The surface this nanobody covers is a largely hydrophobic stretch of a beta-glucosidase from Chloroflexota, formed mainly by the face of a helix and the strands and loop beside it. Every structure and binding outcome here is a prediction from modelled complexes, and nothing has been measured.

Target sequence: MVKATFEFPTGFLWGTATAAHQVEGRNTNNNWYQWEQDGHVVHGHECGLACDWWGGRWREDFDRAAEEGQNAHRLSIEWSRIQPAPDSWDEDALDRYREMIRGLHERGMTPMVTLHHFTDPIWIMEQGGWENEEIVARFQAYVEKVVAALKEYVTYWCTINEPNVYAAMGYLTGEFPPGKQDMSSAFQVMTNLVKGHAAAYHAIHKIQEEAEVGLVVNYREQRGRRTFWA

Starting binder: QVQLVESGGGLVQAGGSLRLSCAASGFTAIIDIRHWYRQAPGKEREWVAAILINGGLTHYADSVKGRFTISRDNAKNTVYLQMNSLKPEDTAVYYCNVLAITDDLEYYEYWGQGTQVTVSS

The two are predicted to dock like this:
């Protein structure tokens, strides 16, 4: 993008977005790992050795992004690393994310953090996942833990990446885990994702009043992706 | 402010039809799920139908599937419940419900006041 004939607005954020499961490697305690082990992966390996962010490969990727002139990056936090079991919190995982986020700042990039990007811990799925209305309280607790740990370094939060895609692909078409084709489940999941967003939105602002909280949506009629911030 | 305006209830003989309307205003939604519920005298409120405004996906309770149709008019921000082949057991107060996230990311859950549907033998 050299010698463009137009100017970007001052303060405009340019960057890329990643999902934890796609780039970290060894996320084995979530619904997508299980789905892949059952033979349903379209892409095969999304995160081979070249995508080992958990082992520190993010440093090289962030160096390249900064060299390309990006001033922002959206990454997600993997719920199953933070809360591997219902009563278990992994502080070392939080420290690793803090290190990655500091790495963005050190390279002049603004972090945007997505709290839910398609993956759920296996123990959540065993309890009915997003079909179970108790998911709202579970998601809120996880959000509170992450936000409290990372608010020093993060202003821009995305609660849920494409909740409508999660519901449709997992529960209507069956192309995503858990592979259901059940309209009742899809509507229940969508309802609980809406409520989960609301709970997370308010929890984030309660902990961090100045937070900029967003939601990424993809609508069939619009055939696109939109991010909404407030 | 968010407002719901329900209309279309009334008295009808078994086998007849009615169309209920629920017009919503005061918000611009990025996610918008509309429901119809009903409550017969002495009974718990039960779910009847739902529509996801974004994309038009619909779902129905088994008791009304094939007889009732939920639809939308996005220009009027209105959902409809076309009720055909009405039975006496469809007699109830019908409620519109909105679950929405607006473009300022506020969450709304609103209930209409209800409209009476009475199906006589």
């Amino acid at each position: 993008m050299v010698k463009a004939t137009f100017e970007f607005p001052t303060g405009f954020l340019w960057g890329t977005a990643t999902a934890a499961h796609q780039v970290e490697g060894r996320n084995t305690n979530n619904n997508w790992y299980q789905w892949e082990q059952d033979g349903h992966v379209v892409h095969g390996h999304e995160c081979g050795l070249a995508c080992d962010w958990w082992g520190g490969r993010w440093r090289e990727d962030f160096d390249r992004a900064a060299e390309e002139g990006q001033n922002a990056h959206r990454l997600s936090i993997e719920w199953s690393r933070i809360q591997p079991a219902p009563d278990s919190w992994d502080e070392d995982a939080l420290d690793r994310y803090r290190e990655m986020i500091r790495g963005l700042h050190e390279r002049g990039m603004t972090p945007m953090v997505t709290l839910h990007h398609f993956t759920d811990p296996i123990w959540i799925m065993e309890q009915g996942g997003w079909e179970n209305e108790e998911i709202v309280a579970r998601f809120q607790a996880y959000v509170e833990k992450v936000v409290a740990a990372l608010k020093e370094y993060v202003t821009y939060w995305c609660t849920i990446n494409e909740p409508n895609v999660y519901a449709a692909m997992g529960y209507l078409t069956g192309e995503f885990p858990p592979g259901k084709q059940d309209m009742s489940s899809a509507f229940q999941v969508m309802t609980n994702l809406v409520k989960g967003h609301a709970a997370a939105y308010h929890a984030i602002h309660k902990i961090q009043e100045e937070a900029e909280v967003g939601l990424v949506v993809n609508y069939r009629e619009q055939r696109g992706r939109r991010t909404f911030w407030a | 402010q968010v407002q719901l305006v329900e209309s279309g209830g009334g008295l009808v003989q078994a086998g007849g039809s009615l169309r209920l309307s629920c017009a919503a205003s005061g918000f611009t939604a990025i996610i918008d799920i509309r429901h119809w519920y009903r409550q017969a005298p002495g009974k718990e409120r039960e779910w009847v139908a739902a529509i996801l405004i974004n994309g038009g996906l619909t779902h129905y309770a088994d008791s009304v599937k094939g007889r009732f149709t939920i639809s939308r008019d996005n220009a009027k921000n209105t959902v409809y419940l076309q009720m055909n082949s009405l039975k006496p057991e469809d007699t109830a107060v019908y409620y519109c419900n909105v679950l929405a996230i607006t473009d300022d990311l506020e969450y709304y859950e609103y209930w209409g006041q209800g409209t009476q549907v009475t199906v006589s033998s």

Residues are numbered sequentially along each chain, without an antibody numbering scheme. All changes are in the binder, and each mutant is built on and compared with the incumbent, the best design so far.

## Mutant 1: G55L/L99S

Q: If you tried G55L/L99S in the binder, what would you predict for binding?

A: A decline. In CDR2, G55 only grazes target E221, while leucine reaches target N164. In CDR3, L99 rests against target T191, and the smaller, polar serine finds no stable partner. Losing that packing may outweigh the new contact, but the two changes cannot be judged separately. The starting design remains the incumbent.

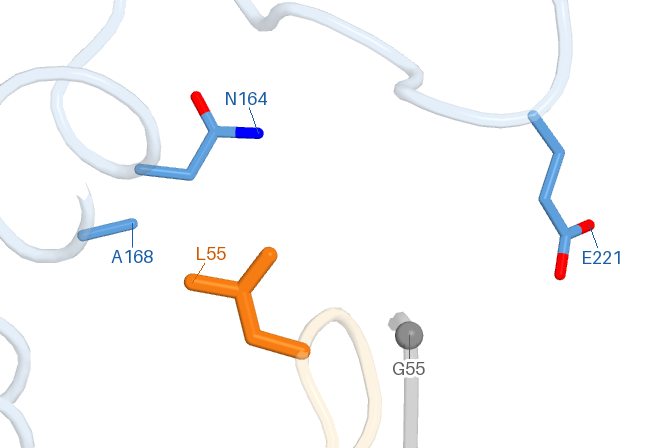
G55L near target N164, A168 and E221, with the old side chain gray, the new one orange and target residues blue. Each close-up shows one of several predicted models, with close polar atoms joined by dashes; some don't hold up in repeat predictions, and the text doesn't count them.

## Mutant 2: Y107W

Q: Would Y107W be expected to strengthen the binder's grip?

A: No, the predicted grip is far weaker. Y107 in CDR3 lies against V194 and A198 on the target helix. With tryptophan, the model cannot place the binder reliably, so there are no new contacts to read. The larger ring may be a poor fit against the helix.

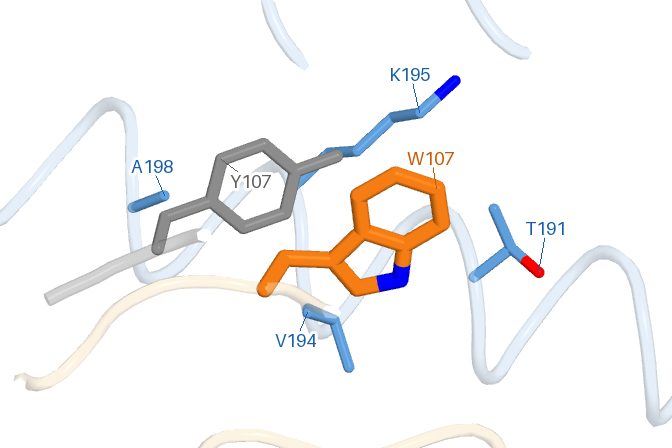
Y107W beside target T191, V194, K195 and A198.

## Mutant 3: I31N/T58V

Q: With I31N/T58V, is predicted binding tightened or loosened?

A: Loosened a great deal, by the look of it. I31 in CDR1 nestles against target M190 and V194, whereas T58 in CDR2 only brushes target M183 and F187. The mutant has no dependable binding position. A polar asparagine on a greasy patch is the likelier culprit, though neither change is tested alone.

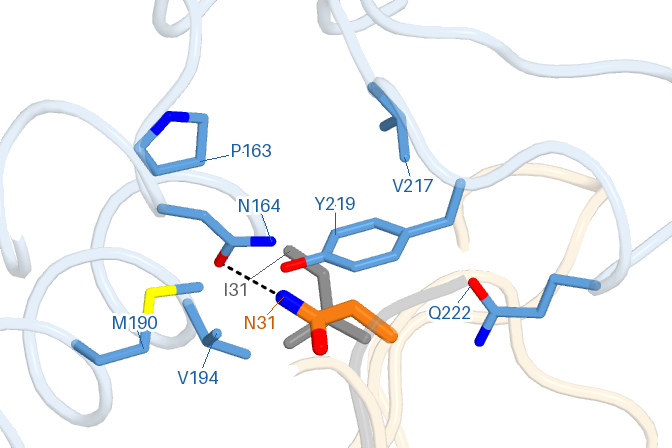
I31N among target residues including M190, V194, V217 and Y219.

## Mutant 4: I51F/E106N

Q: Is I51F/E106N predicted to be deleterious to binding?

A: Yes, deleterious. CDR2 position 51 merely skims target F187, whether it holds isoleucine or phenylalanine. In CDR3, E106 has a faint contact with target Y201 that asparagine does not keep. Such small differences do not explain the decline.

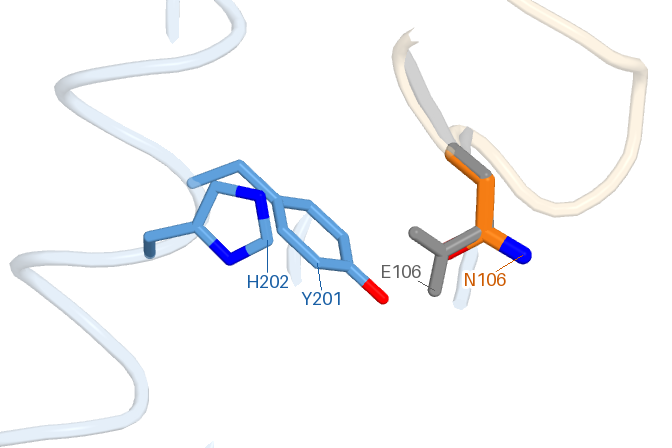
E106N near target Y201 and H202.

## Mutant 5: I33A

Q: How would you characterise the computed effect of I33A on binding?

A: Strongly unfavourable. I33 in CDR1 presses against target F187 and M190, and with alanine the model finds no convincing complex. A lone methyl group probably leaves a gap where isoleucine fills the space between hydrophobic side chains.

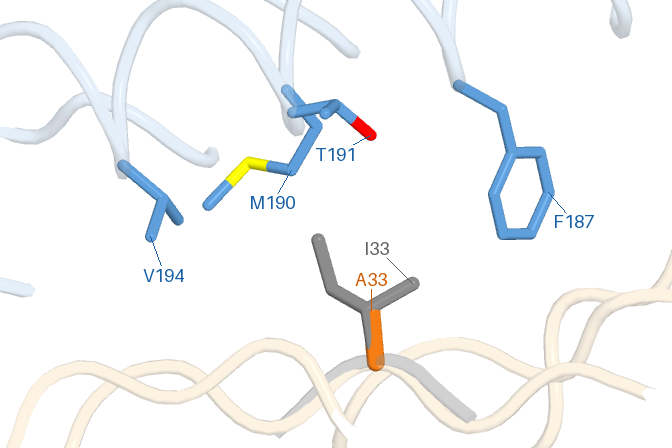
I33A by target F187, M190, T191 and V194, with the mutant laid onto the earlier design's pose.

## Mutant 6: I30M

Q: How does I30M stack up against the incumbent on predicted binding?

A: Behind it. I30 in CDR1 leans on target F228 and hydrogen bonds through its backbone to target Y219. Methionine keeps F228 and adds target V217, but the hydrogen bond goes. The longer, more flexible side chain may shift the backbone enough to make this a poor trade.

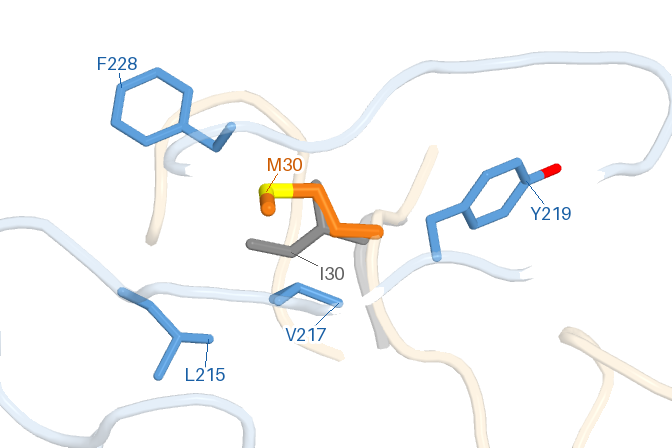
I30M beside target L215, V217, Y219 and F228.

## Mutant 7: Y107E

Q: What binding outcome would you expect the model to give for Y107E?

A: An improvement. Glutamate gives up the tyrosine's packing on target V194 and A198 and makes no consistent contact in this model, so the contacts do not explain the gain. One possibility is that a flexible, negative side chain suits the neighbourhood of positively charged target K195 better than either aromatic ring. Y107E is carried forward in the new incumbent.

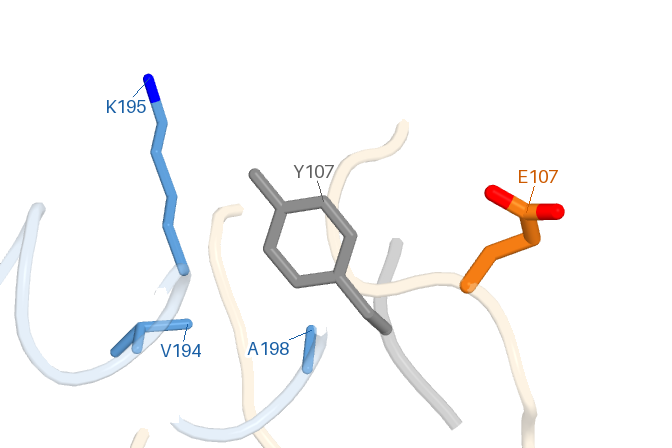
Y107E near target V194, K195 and A198.

## Mutant 8: N54D/E109D

Q: Would N54D/E109D strengthen the modelled grip on the target?

A: Yes, it strengthens predicted binding. Neither original residue holds a steady contact. In CDR2, D54 now lies against target Y219 and hydrogen bonds to the backbone of target R220 and E221, despite the nearby negative charge of E221. In CDR3, D109 forms a salt bridge with target K195. Framework residue R72 also regains the salt bridge to target E221 seen in the starting design.

Aspartate is a good acceptor for backbone amides and a natural partner for lysine, so either change could contribute. Both join Y107E in the incumbent.

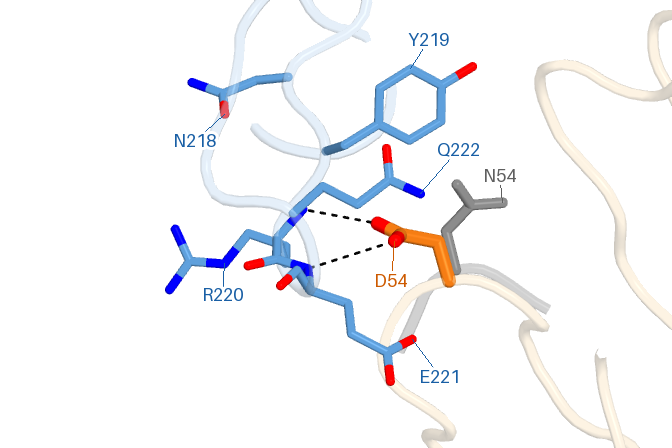
N54D against the target stretch from N218 to Q222, including Y219, R220 and E221.

## Mutant 9: R34M/G55M

Q: Does R34M/G55M tighten or loosen binding in the model?

A: It appears to loosen it. CDR1 position 34 has no lasting target contact as arginine or methionine. M55 reaches target N164 and A168, where glycine only grazed target E221, but the neighbouring binder residue D54 loses its hydrogen bonds to the target backbone. That loss may matter, though this pair cannot show which change causes it.

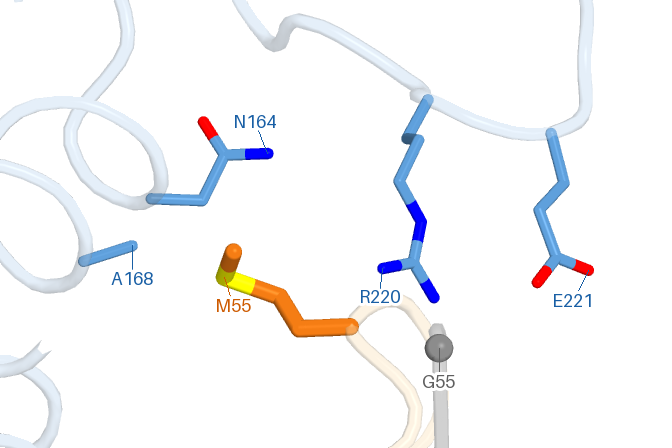
G55M near target N164, A168, R220 and E221.

## Mutant 10: R34M

Q: Is R34M on its own deleterious to predicted binding?

A: Yes, severely. Position 34 still makes no steady contact, yet binder D54 loses its packing on target Y219 and its hydrogen bonds to the R220 and E221 backbone. R34 may act indirectly, by supporting the shape of the binding loops. The previous mutant fares less badly, so G55M seems, if anything, to cushion this change.

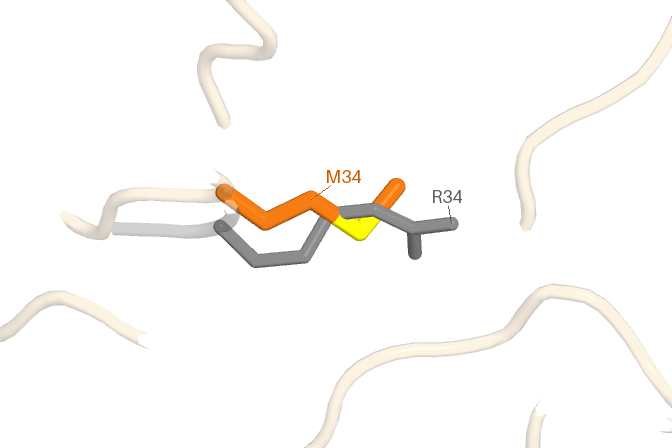
R34M, with no target residue close enough to be drawn.

## Mutant 11: D54N/L99I

Q: How would you describe the predicted effect of D54N/L99I on binding?

A: Very unfavourable. N54 stays against target Y219 but lacks aspartate's hydrogen bonds to the target backbone. L99 in the incumbent touches target T191 and V194, while isoleucine keeps only V194. Binder E107 also loses a salt bridge to target K195 that the incumbent now shows, and binder E106 loses a hydrogen bond to target H202. This fits a useful role for D54, although L99I could share the blame.

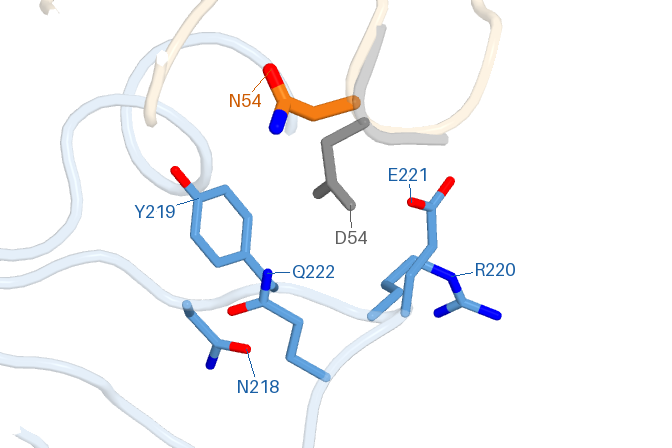
D54N beside the target stretch from N218 to Q222, including Y219, R220 and E221.

## Mutant 12: L52P/E107S

Q: Where does L52P/E107S stand against the incumbent on computed binding?

A: Far behind it. L52 in CDR2 covers part of target F187, and proline lets go. E107 pairs with target K195 and lies on A198, whereas serine is uncharged and scarcely reaches A198. Binder D54 and R72 also lose their polar links to the target loop, perhaps because proline reshapes CDR2. Either change could be costly.

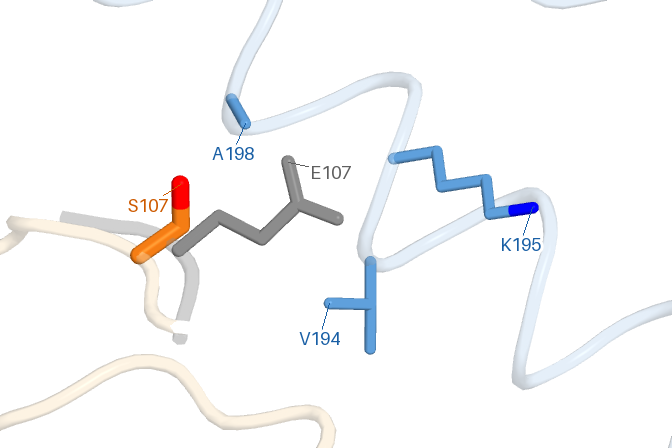
E107S near target V194, K195 and A198.

## Mutant 13: D103E

Q: If you tried D103E, what would you anticipate for modelled binding?

A: Essentially no change. D103 in CDR3 has no firm contact in the incumbent, and the longer glutamate just brushes target W229. Binder L57 slips off target L172 with little apparent cost. Keeping the charge at a peripheral position seems to be tolerated, but the incumbent retains D103.

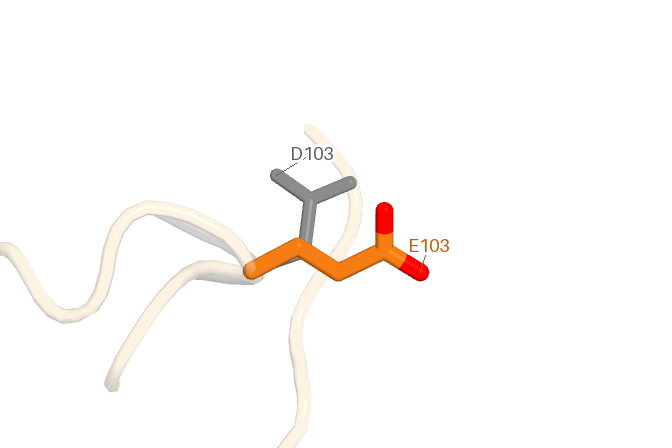
D103E, with no target residue near enough to be drawn.

## Mutant 14: L99F

Q: Is L99F expected to strengthen the binder's hold?

A: No, the predicted hold weakens sharply. Leucine fits against target T191 and V194, but phenylalanine makes only glancing contact with M190 and T191. Binder I101 also leaves target L215, and binder E107 loses its salt bridge to K195. The rigid ring probably fits badly enough to disturb the rest of CDR3.

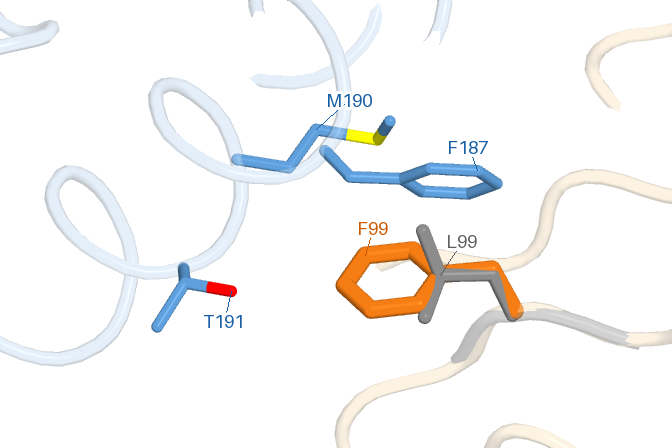
L99F by target F187, M190 and T191, with the old binder laid onto the new pose.

## Mutant 15: I33Y

Q: With I33Y, is computed binding tightened or loosened?

A: Greatly loosened, it seems. Tyrosine replaces the isoleucine seated on target F187 and M190, and the model no longer settles on a trustworthy arrangement. Since alanine also fares badly, the site appears to need a particular size, with a ring too bulky to fit.

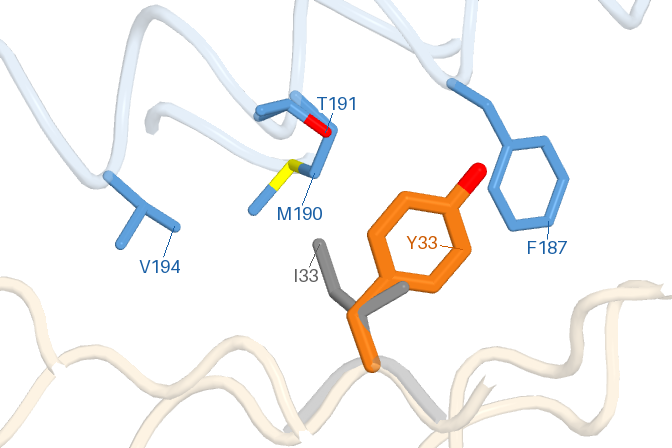
I33Y by target F187, M190, T191 and V194, with the mutant laid onto the earlier design's pose.

## Mutant 16: I33T

Q: Is I33T deleterious to binding in the model?

A: Yes, markedly. Threonine is branched like isoleucine but shorter and polar. It loses target M190 and hardly meets F187. Binder L52 picks up M190, but binder L99 comes away from target T191. Together, the substitutions at 33 suggest that both size and hydrophobicity matter.

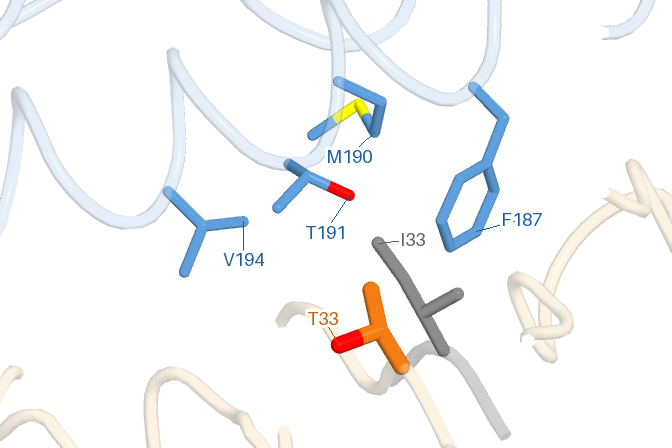
I33T beside target F187, M190, T191 and V194.

## What this target wants

The best design is mutant 8, carrying N54D/Y107E/E109D. Its predicted binding is far better than the starting design's, and its interface is modelled with confidence.

Final binder: QVQLVESGGGLVQAGGSLRLSCAASGFTAIIDIRHWYRQAPGKEREWVAAILIDGGLTHYADSVKGRFTISRDNAKNTVYLQMNSLKPEDTAVYYCNVLAITDDLEEYDYWGQGTQVTVSS

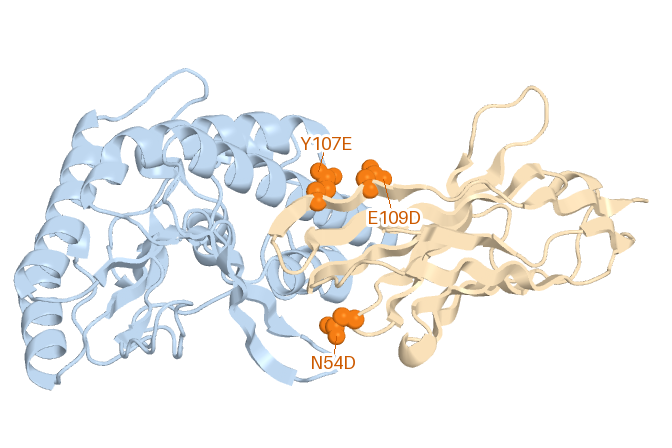
The whole final complex, with the target pale blue, the binder pale orange and side chains that differ from the start as orange spheres.

The predictions favour a hydrophobic centre of medium-sized aliphatic side chains. Binder I33 on target F187 and M190 and binder L99 on target T191 and V194 have the clearest support, along with I30 by target Y219 and F228. Binder I31 and L52 extend this patch, though they are changed only in pairs. Binder H59, I101 and L105 also pack on the target but are never varied.

Around that centre, the models favour acidic side chains: D54 at the backbone of target R220 and E221, and E107 and D109 by target K195. Of these, only E107 shows its benefit alone. Binder R72 pairing with target E221 and binder E106 bonding to target H202 complete the polar rim.

The predictions argue against aromatic rings at binder positions 33, 99 and 107, small or polar residues at 33, and methionine at 30. They also favour keeping R34, which appears to matter even without a steady contact with the target.